Scientist: The target is an excisionase-family DNA binding domain from Eggerthellaceae.

Target sequence: MLSTKEAATRLGVSEPRVRAMLNKHVLEGTKIGRTWAVSEQSVENRMHTRPSAGRPRKDSSTAPAAPSYDIEAARRLYRECRATLSGTFNSAFLDQAESKEEEDFYVAVSTFFLQKRQQELIEQGVF

Starting antibody Fv: VH: QVQLVQSGAEVKKPGASVKVSCKAFGYSFTDFLMHWVRQAPGQGLEWVGWIFPALGITNYAQKFQGRVTMTRDTSISTAYMELSRLRSDDTAVYYCARLSLSAFPSPIWGQGTMVTVSS VL: DIQMTQSPSSVSASVGDRVTIACRASESVNIAFNWYQQRPGKAPQLLIYAYKRLQSGVPSRFSGSGSGTDFTLTINSLQPEDFATYYCQQANIFRATFGGGTKLEIK

Predicted starting complex, target first:
């Protein structure tokens, strides 16, 4: 766990920026009284996220940002889902899910990839 | 609202052919395999084959190879199964079914078509 | 081709009994392992999908379990409406394969 000062130093940003990232759940941490304890893994994960090339850093905006959908983040999620959920069925995913919604997600994504594989094999004459 | 509606019961003599229809309602007919499954009186479910309506590609159980032909007309969302050179042990209820790789989408069975083969 | 061996082929039981039906696949199956209930004169009805998940409207006395090649359907506290034939079914990428069925009869 890191202080906000330590997290700011690692990320190359101000402490107010680290607190904003914590409040928006971009960084993970626990607030103890008026002080944040910042997850080291969350800081490491953030350090590996590339900003858009040539775009200035924004450090003082107070306007709420509309939710945005980062295409590179979406592609990463797709690749990870494909790697984990498109192959061999593992009942542990369903048994260890923390909610019905999470179970529904695993079933839906696994089914999507199985149906796509089925269609591809049929089109290739492999059946 | 989603359903499969099959043609009516048929009585045939040995050596004849039968063609059963299955009309799909309420879903994208071309996106899913259509299976045919039969059940002789007092017996279990026996898979006959499938057709992929988008491409008309078929796959038949070995037992029926050479006697069964599955076709479709995508303009009216209808699948067909034709079984030729009928014999008495082809007497069964014939079901069309959308059987997905999971419960998504939910499976749908037609009401069944009784085909009786007797002399 | 996956073979589905279902046992027993028939069971006589009384209302209130616990009944267990087994199904063995000749090789590991994917998430598309299901149980169907078929009442006389009716088309099969989906009971359990993804080996353990109850279809909407199915009473909680039904449960599914298993993994890999060995699966069970359990009915706790059998009710009069549960007298039917039960089928396991798997759908691999190529085929739908059914077990031979288990006829559940009133004792």

Colleague: All structures and binding effects here are computed predictions, not experimental measurements.

Scientist: Numbering the heavy chain (HC) and light chain (LC) each sequentially, what do HC W50R, F52Y and L55H do?

Colleague: Predicted binding hardly changes. HC Trp50 lies against target Ile122 and Phe127; arginine gives up Ile122 but hydrogen-bonds to the Phe127 backbone, perhaps compensating. HC Tyr52 keeps target Ile122 but loses Gln119, and HC His55 loses target Glu123.

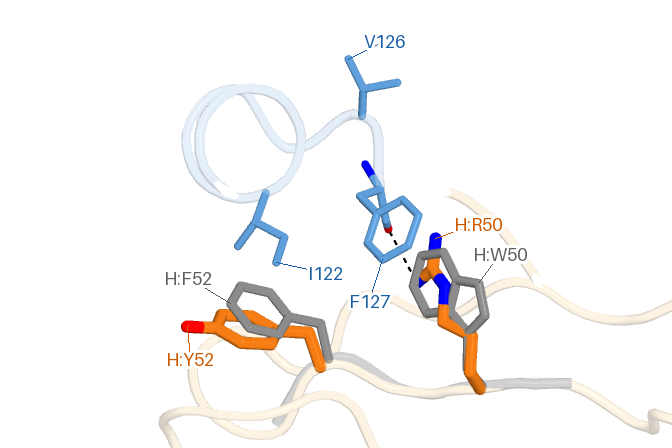
HC W50R and F52Y near target Ile122 and Phe127, with old side chains gray (overlaid on the new pose), new ones orange and target residues blue. Here and below, any dashes link polar atoms that lie close in one sampled model; the description keeps to bonds found in a majority of the models.

Scientist: What about HC F52I with LC R53D?

Colleague: This mutant is expected to be a weaker binder. It has no reliable pose, but LC Arg53 normally forms salt bridges with target Glu103 and Asp104, which would probably repel aspartate. The HC replacement may contribute too.

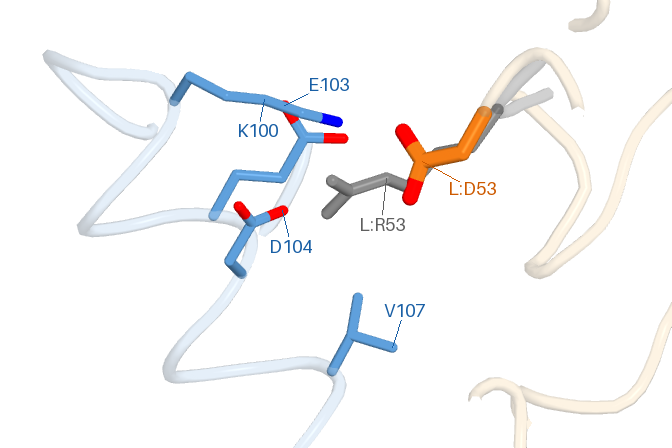
LC R53D with target Lys100, Glu103, Asp104 and Val107.

Scientist: And LC I31L, Y51N and R53F?

Colleague: They leave the score about level. LC Leu31 trades target Phe89 and Val107 for Leu114, LC Asn51 loses tyrosine's packing and hydrogen bond, and LC Phe53 exchanges salt bridges for contact with target Leu94 and Glu103. A new backbone hydrogen bond between LC Asn30 and target Phe89 may offset the losses.

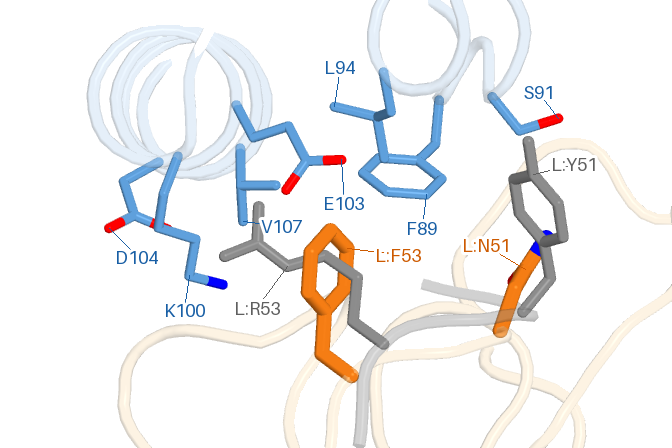
LC R53F and Y51N near target Phe89, Ser91, Leu94 and Glu103.

Scientist: How do LC N30A and K52N fare?

Colleague: The complex is predicted to be about as stable. LC position 30 only grazes the target either way. LC Asn52 loses lysine's contact with target Leu94 and salt bridge to Asp95, so that bridge seems dispensable.

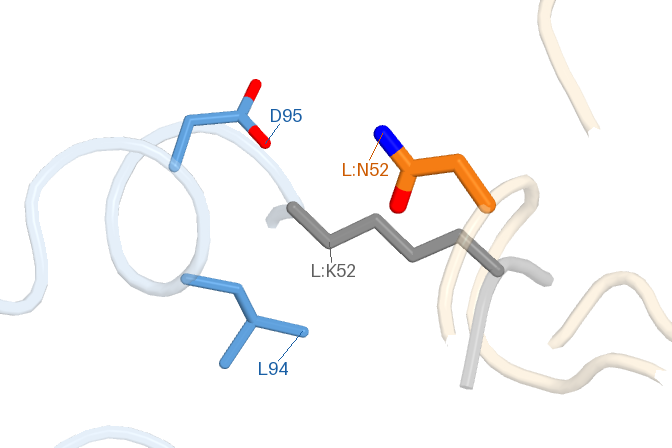
LC K52N beside target Leu94 and Asp95.

Scientist: What happens with HC W50Y and LC I31M?

Colleague: The pair is predicted to destabilize the complex. A smaller HC ring might cover target Ile122 and Phe127 less well, and flexible methionine might fit target Phe89 and Val107 less snugly than isoleucine, but the pose is too uncertain to tell.

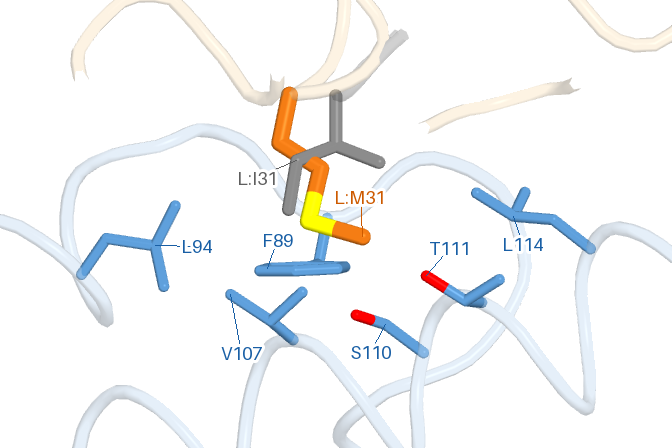
LC I31M among target Phe89, Leu94, Val107 and Leu114.

Scientist: Suppose we combine HC W50S with LC R53H and F94W.

Colleague: That mutant is inferior by the score. Its contacts cannot be placed dependably. Serine removes a large ring, mostly neutral histidine probably forfeits arginine's salt bridges, and tryptophan adds bulk near target Leu121, Val126 and Phe127; any could matter.

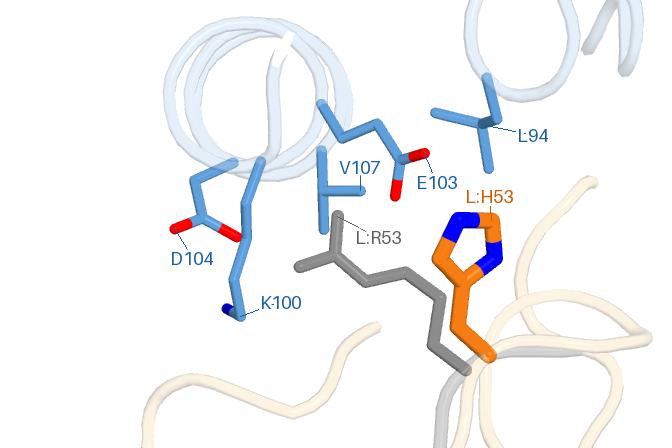
LC R53H, overlaid on the working design's pose, near target Glu103 and Asp104.

Scientist: What does LC I93V do alone?

Colleague: Expected binding stays similar, so the start remains the working design. Valine preserves isoleucine's packing against target Arg117, Gln118 and Leu121 and its backbone hydrogen bond to Gln118, and also meets Leu114. The shorter branched side chain apparently suffices.

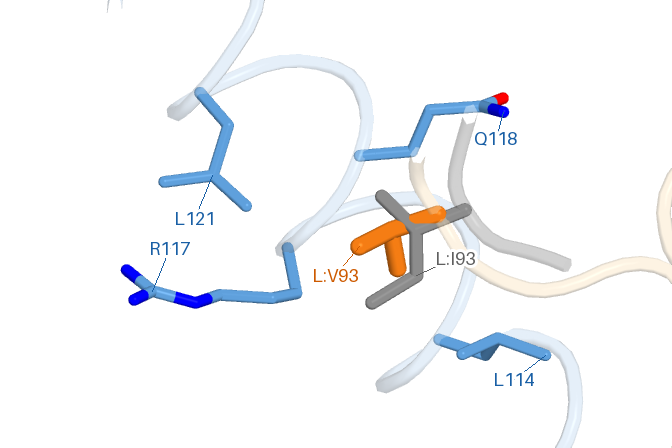
LC I93V with target Leu114, Arg117, Gln118 and Leu121.

Scientist: And HC S102G?

Colleague: This replacement is predicted to stabilize the complex greatly, and the mutant becomes the working design. Serine touches and hydrogen-bonds to target Thr111, whereas glycine scarcely reaches it. However, backbone hydrogen bonds appear from HC Leu101 to target Gln115 and from HC Ala103 to target Thr111. Glycine's small size and flexibility probably let the loop settle against the helix, outweighing some lost packing on target Gln115, Gln118 and Gln119.

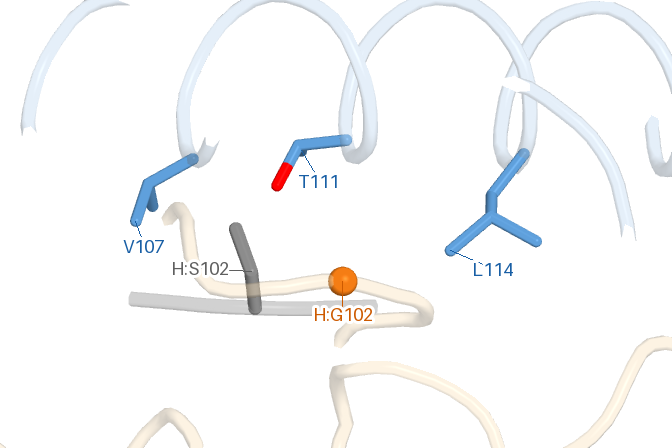
HC S102G beside target Val107, Thr111 and Leu114.

Scientist: How does HC I57L compare with that?

Colleague: It is neither superior nor inferior by the score. These similarly sized hydrophobic residues both rest on target Ile122 and Phe127.

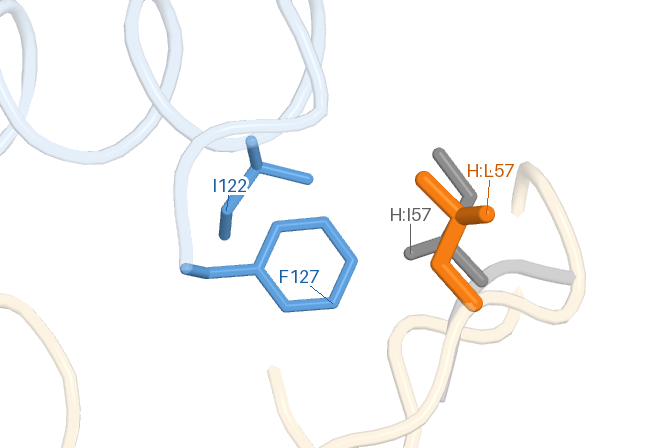
HC I57L with target Ile122 and Phe127.

Scientist: What about HC G102A with LC I31F?

Colleague: A weaker binder is expected. HC Ala102 contacts target Thr111, while HC Leu101 loses its backbone bond to target Gln115, suggesting that even a methyl group displaces the loop. But LC Phe31 also loses target Leu94 and Val107, keeping only Phe89, so the cause is not isolated.

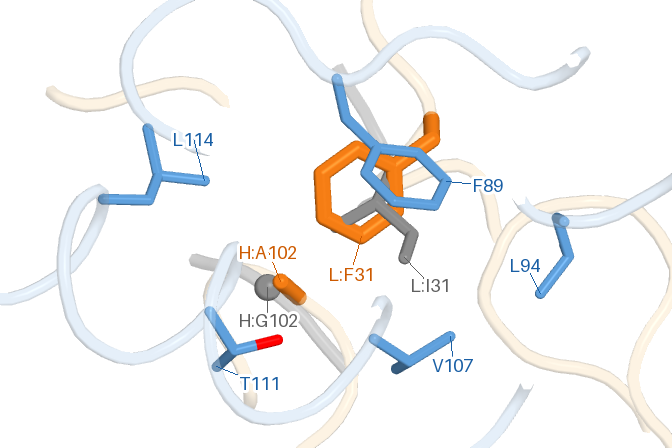
LC I31F and HC G102A near target Phe89, Val107 and Thr111.

Scientist: And HC F52V and F104Y with LC F94M?

Colleague: Predicted stability is essentially unchanged. HC Val52 still meets target Ile122. HC Tyr104 shifts from target Thr111 to Val107, keeping its backbone bond to Gln115. LC Met94 reaches beyond target Phe127 to Gln118, Leu121 and Ile122, without evident net benefit.

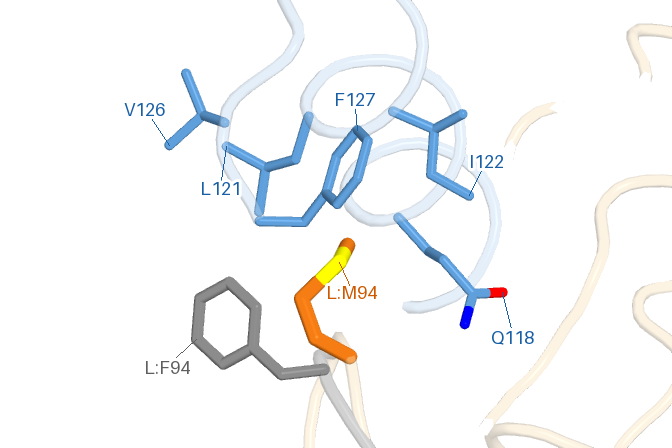
LC F94M among target Gln118, Leu121, Ile122 and Phe127.

Scientist: What comes of pairing LC I93V and F94S?

Colleague: The mutant is superior by the score, and both replacements enter the working design. LC Val93 keeps isoleucine's contacts, while LC Ser94 largely withdraws from target Phe127. Valine alone is neutral in the earlier background, which hints at serine or the combination, but the contacts don't explain the gain.

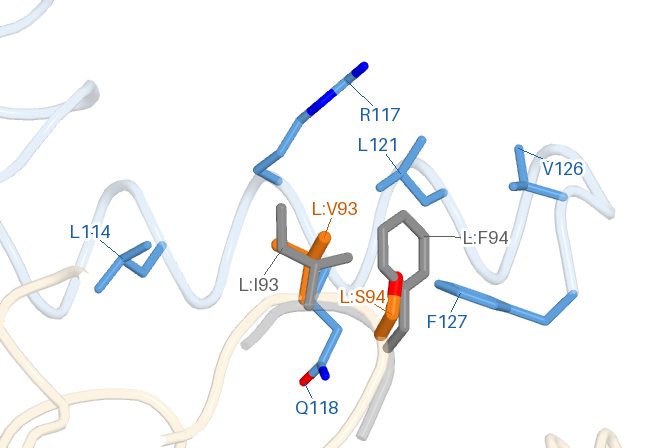
LC I93V and F94S near target Arg117, Gln118, Leu121 and Phe127.

Scientist: How about LC I31F, R53N and N92Q?

Colleague: Together they are predicted to destabilize the complex severely. LC Asn53 exchanges the salt bridges to target Glu103 and Asp104 for a hydrogen bond to Lys100. LC Phe31 adds contacts with target Leu94 and Thr111, and LC position 92 stays peripheral. Losing the charge may hurt, although the earlier LC Phe53 mutant tolerates that, perhaps through compensating contacts.

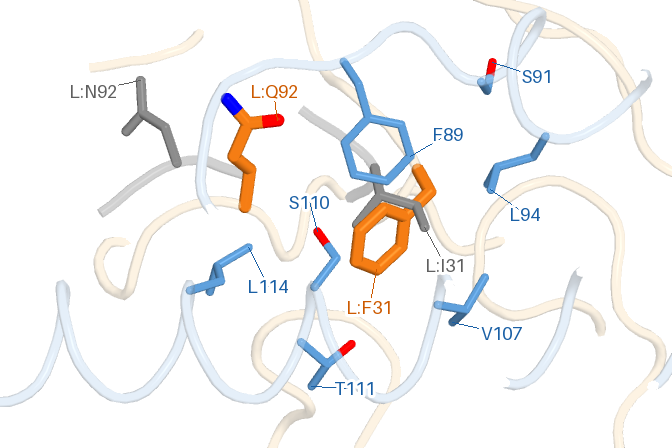
LC I31F and N92Q with target Phe89, Leu94, Thr111 and Leu114.

Scientist: What does HC F52Y do by itself?

Colleague: It roughly ties with the working design by the score. The ring keeps target Ile122 and loses Gln119, suggesting that the latter contact matters little.

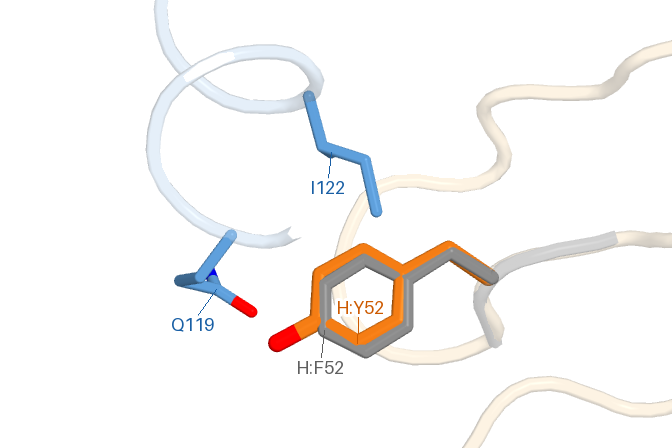
HC F52Y beside target Gln119 and Ile122.

Scientist: And HC W50F, F52L and G102E?

Colleague: This is expected to be a much weaker binder. No trustworthy pose emerges. Glutamate plausibly forces bulk and charge against the target helix near Thr111, while the other replacements shrink the side chains covering target Ile122.

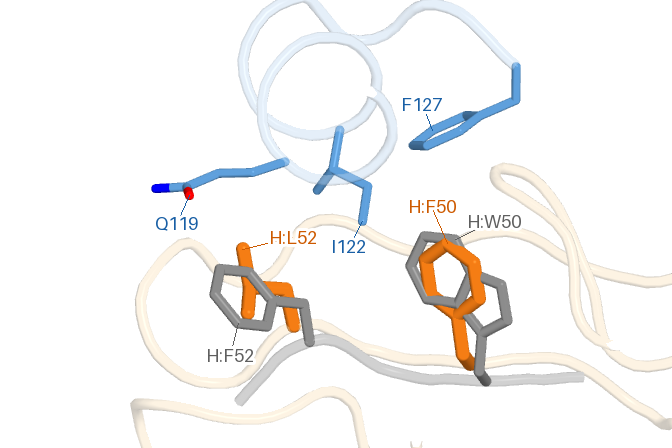
HC W50F and F52L near target Gln119, Ile122 and Phe127.

Scientist: What about HC M34I and F104L with LC Y51F?

Colleague: They are predicted to stabilize the complex, and all join the working design. LC Phe51 still lies against target Phe89 and Ser91, but loses Leu94 and tyrosine's hydrogen bonds to Ser91 and Asp95. HC Leu104 gives up target Ala108 and Thr111 while keeping its backbone bond to Gln115. HC position 34 makes no lasting target contact either way. LC Val29 gains a backbone hydrogen bond with target Phe89, and LC Ala50 meets target Val107, so the binder may seat better, though no single replacement can be credited.

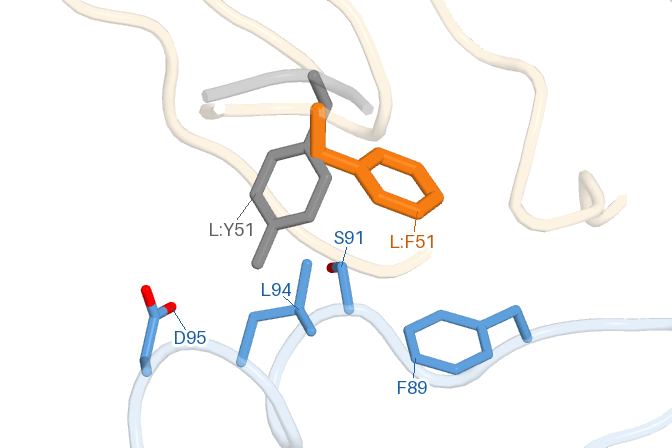
LC Y51F with target Phe89, Ser91, Leu94 and Asp95.

Scientist: Which design ranks highest overall?

Colleague: The one carrying HC M34I, S102G and F104L with LC Y51F, I93V and F94S. It is expected to be a far stronger binder than the start, and its interface is confidently modelled.

Its sequence: VH: QVQLVQSGAEVKKPGASVKVSCKAFGYSFTDFLIHWVRQAPGQGLEWVGWIFPALGITNYAQKFQGRVTMTRDTSISTAYMELSRLRSDDTAVYYCARLSLGALPSPIWGQGTMVTVSS VL: DIQMTQSPSSVSASVGDRVTIACRASESVNIAFNWYQQRPGKAPQLLIYAFKRLQSGVPSRFSGSGSGTDFTLTINSLQPEDFATYYCQQANVSRATFGGGTKLEIK

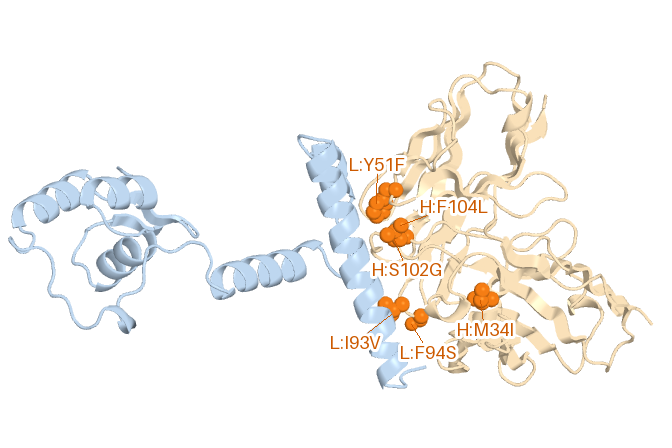
The whole final complex, with the target pale blue, the binder pale orange and side chains that differ from the start as orange spheres.

Scientist: So what does this target want from a binder?

Colleague: The predictions most clearly favor glycine at HC 102, with the neighboring backbone hydrogen-bonding to target Thr111 and Gln115. Around it they favor hydrophobic packing: HC Leu101 on target Leu114, HC Trp50 on target Ile122 and Phe127, LC Ile31 and Phe51 on target Phe89, and valine or isoleucine at LC 93 against target Arg117, Gln118 and Leu121. LC Arg53 suits the target's acidic Glu103 and Asp104. HC 52 and 57 accept similar side chains, and LC 94 can be small.

The predictions argue against any side chain at HC 102, acidic or smaller polar residues at LC 53, phenylalanine at LC 31, and shrinking HC Trp50, although each of these warnings rests on mutants with several replacements.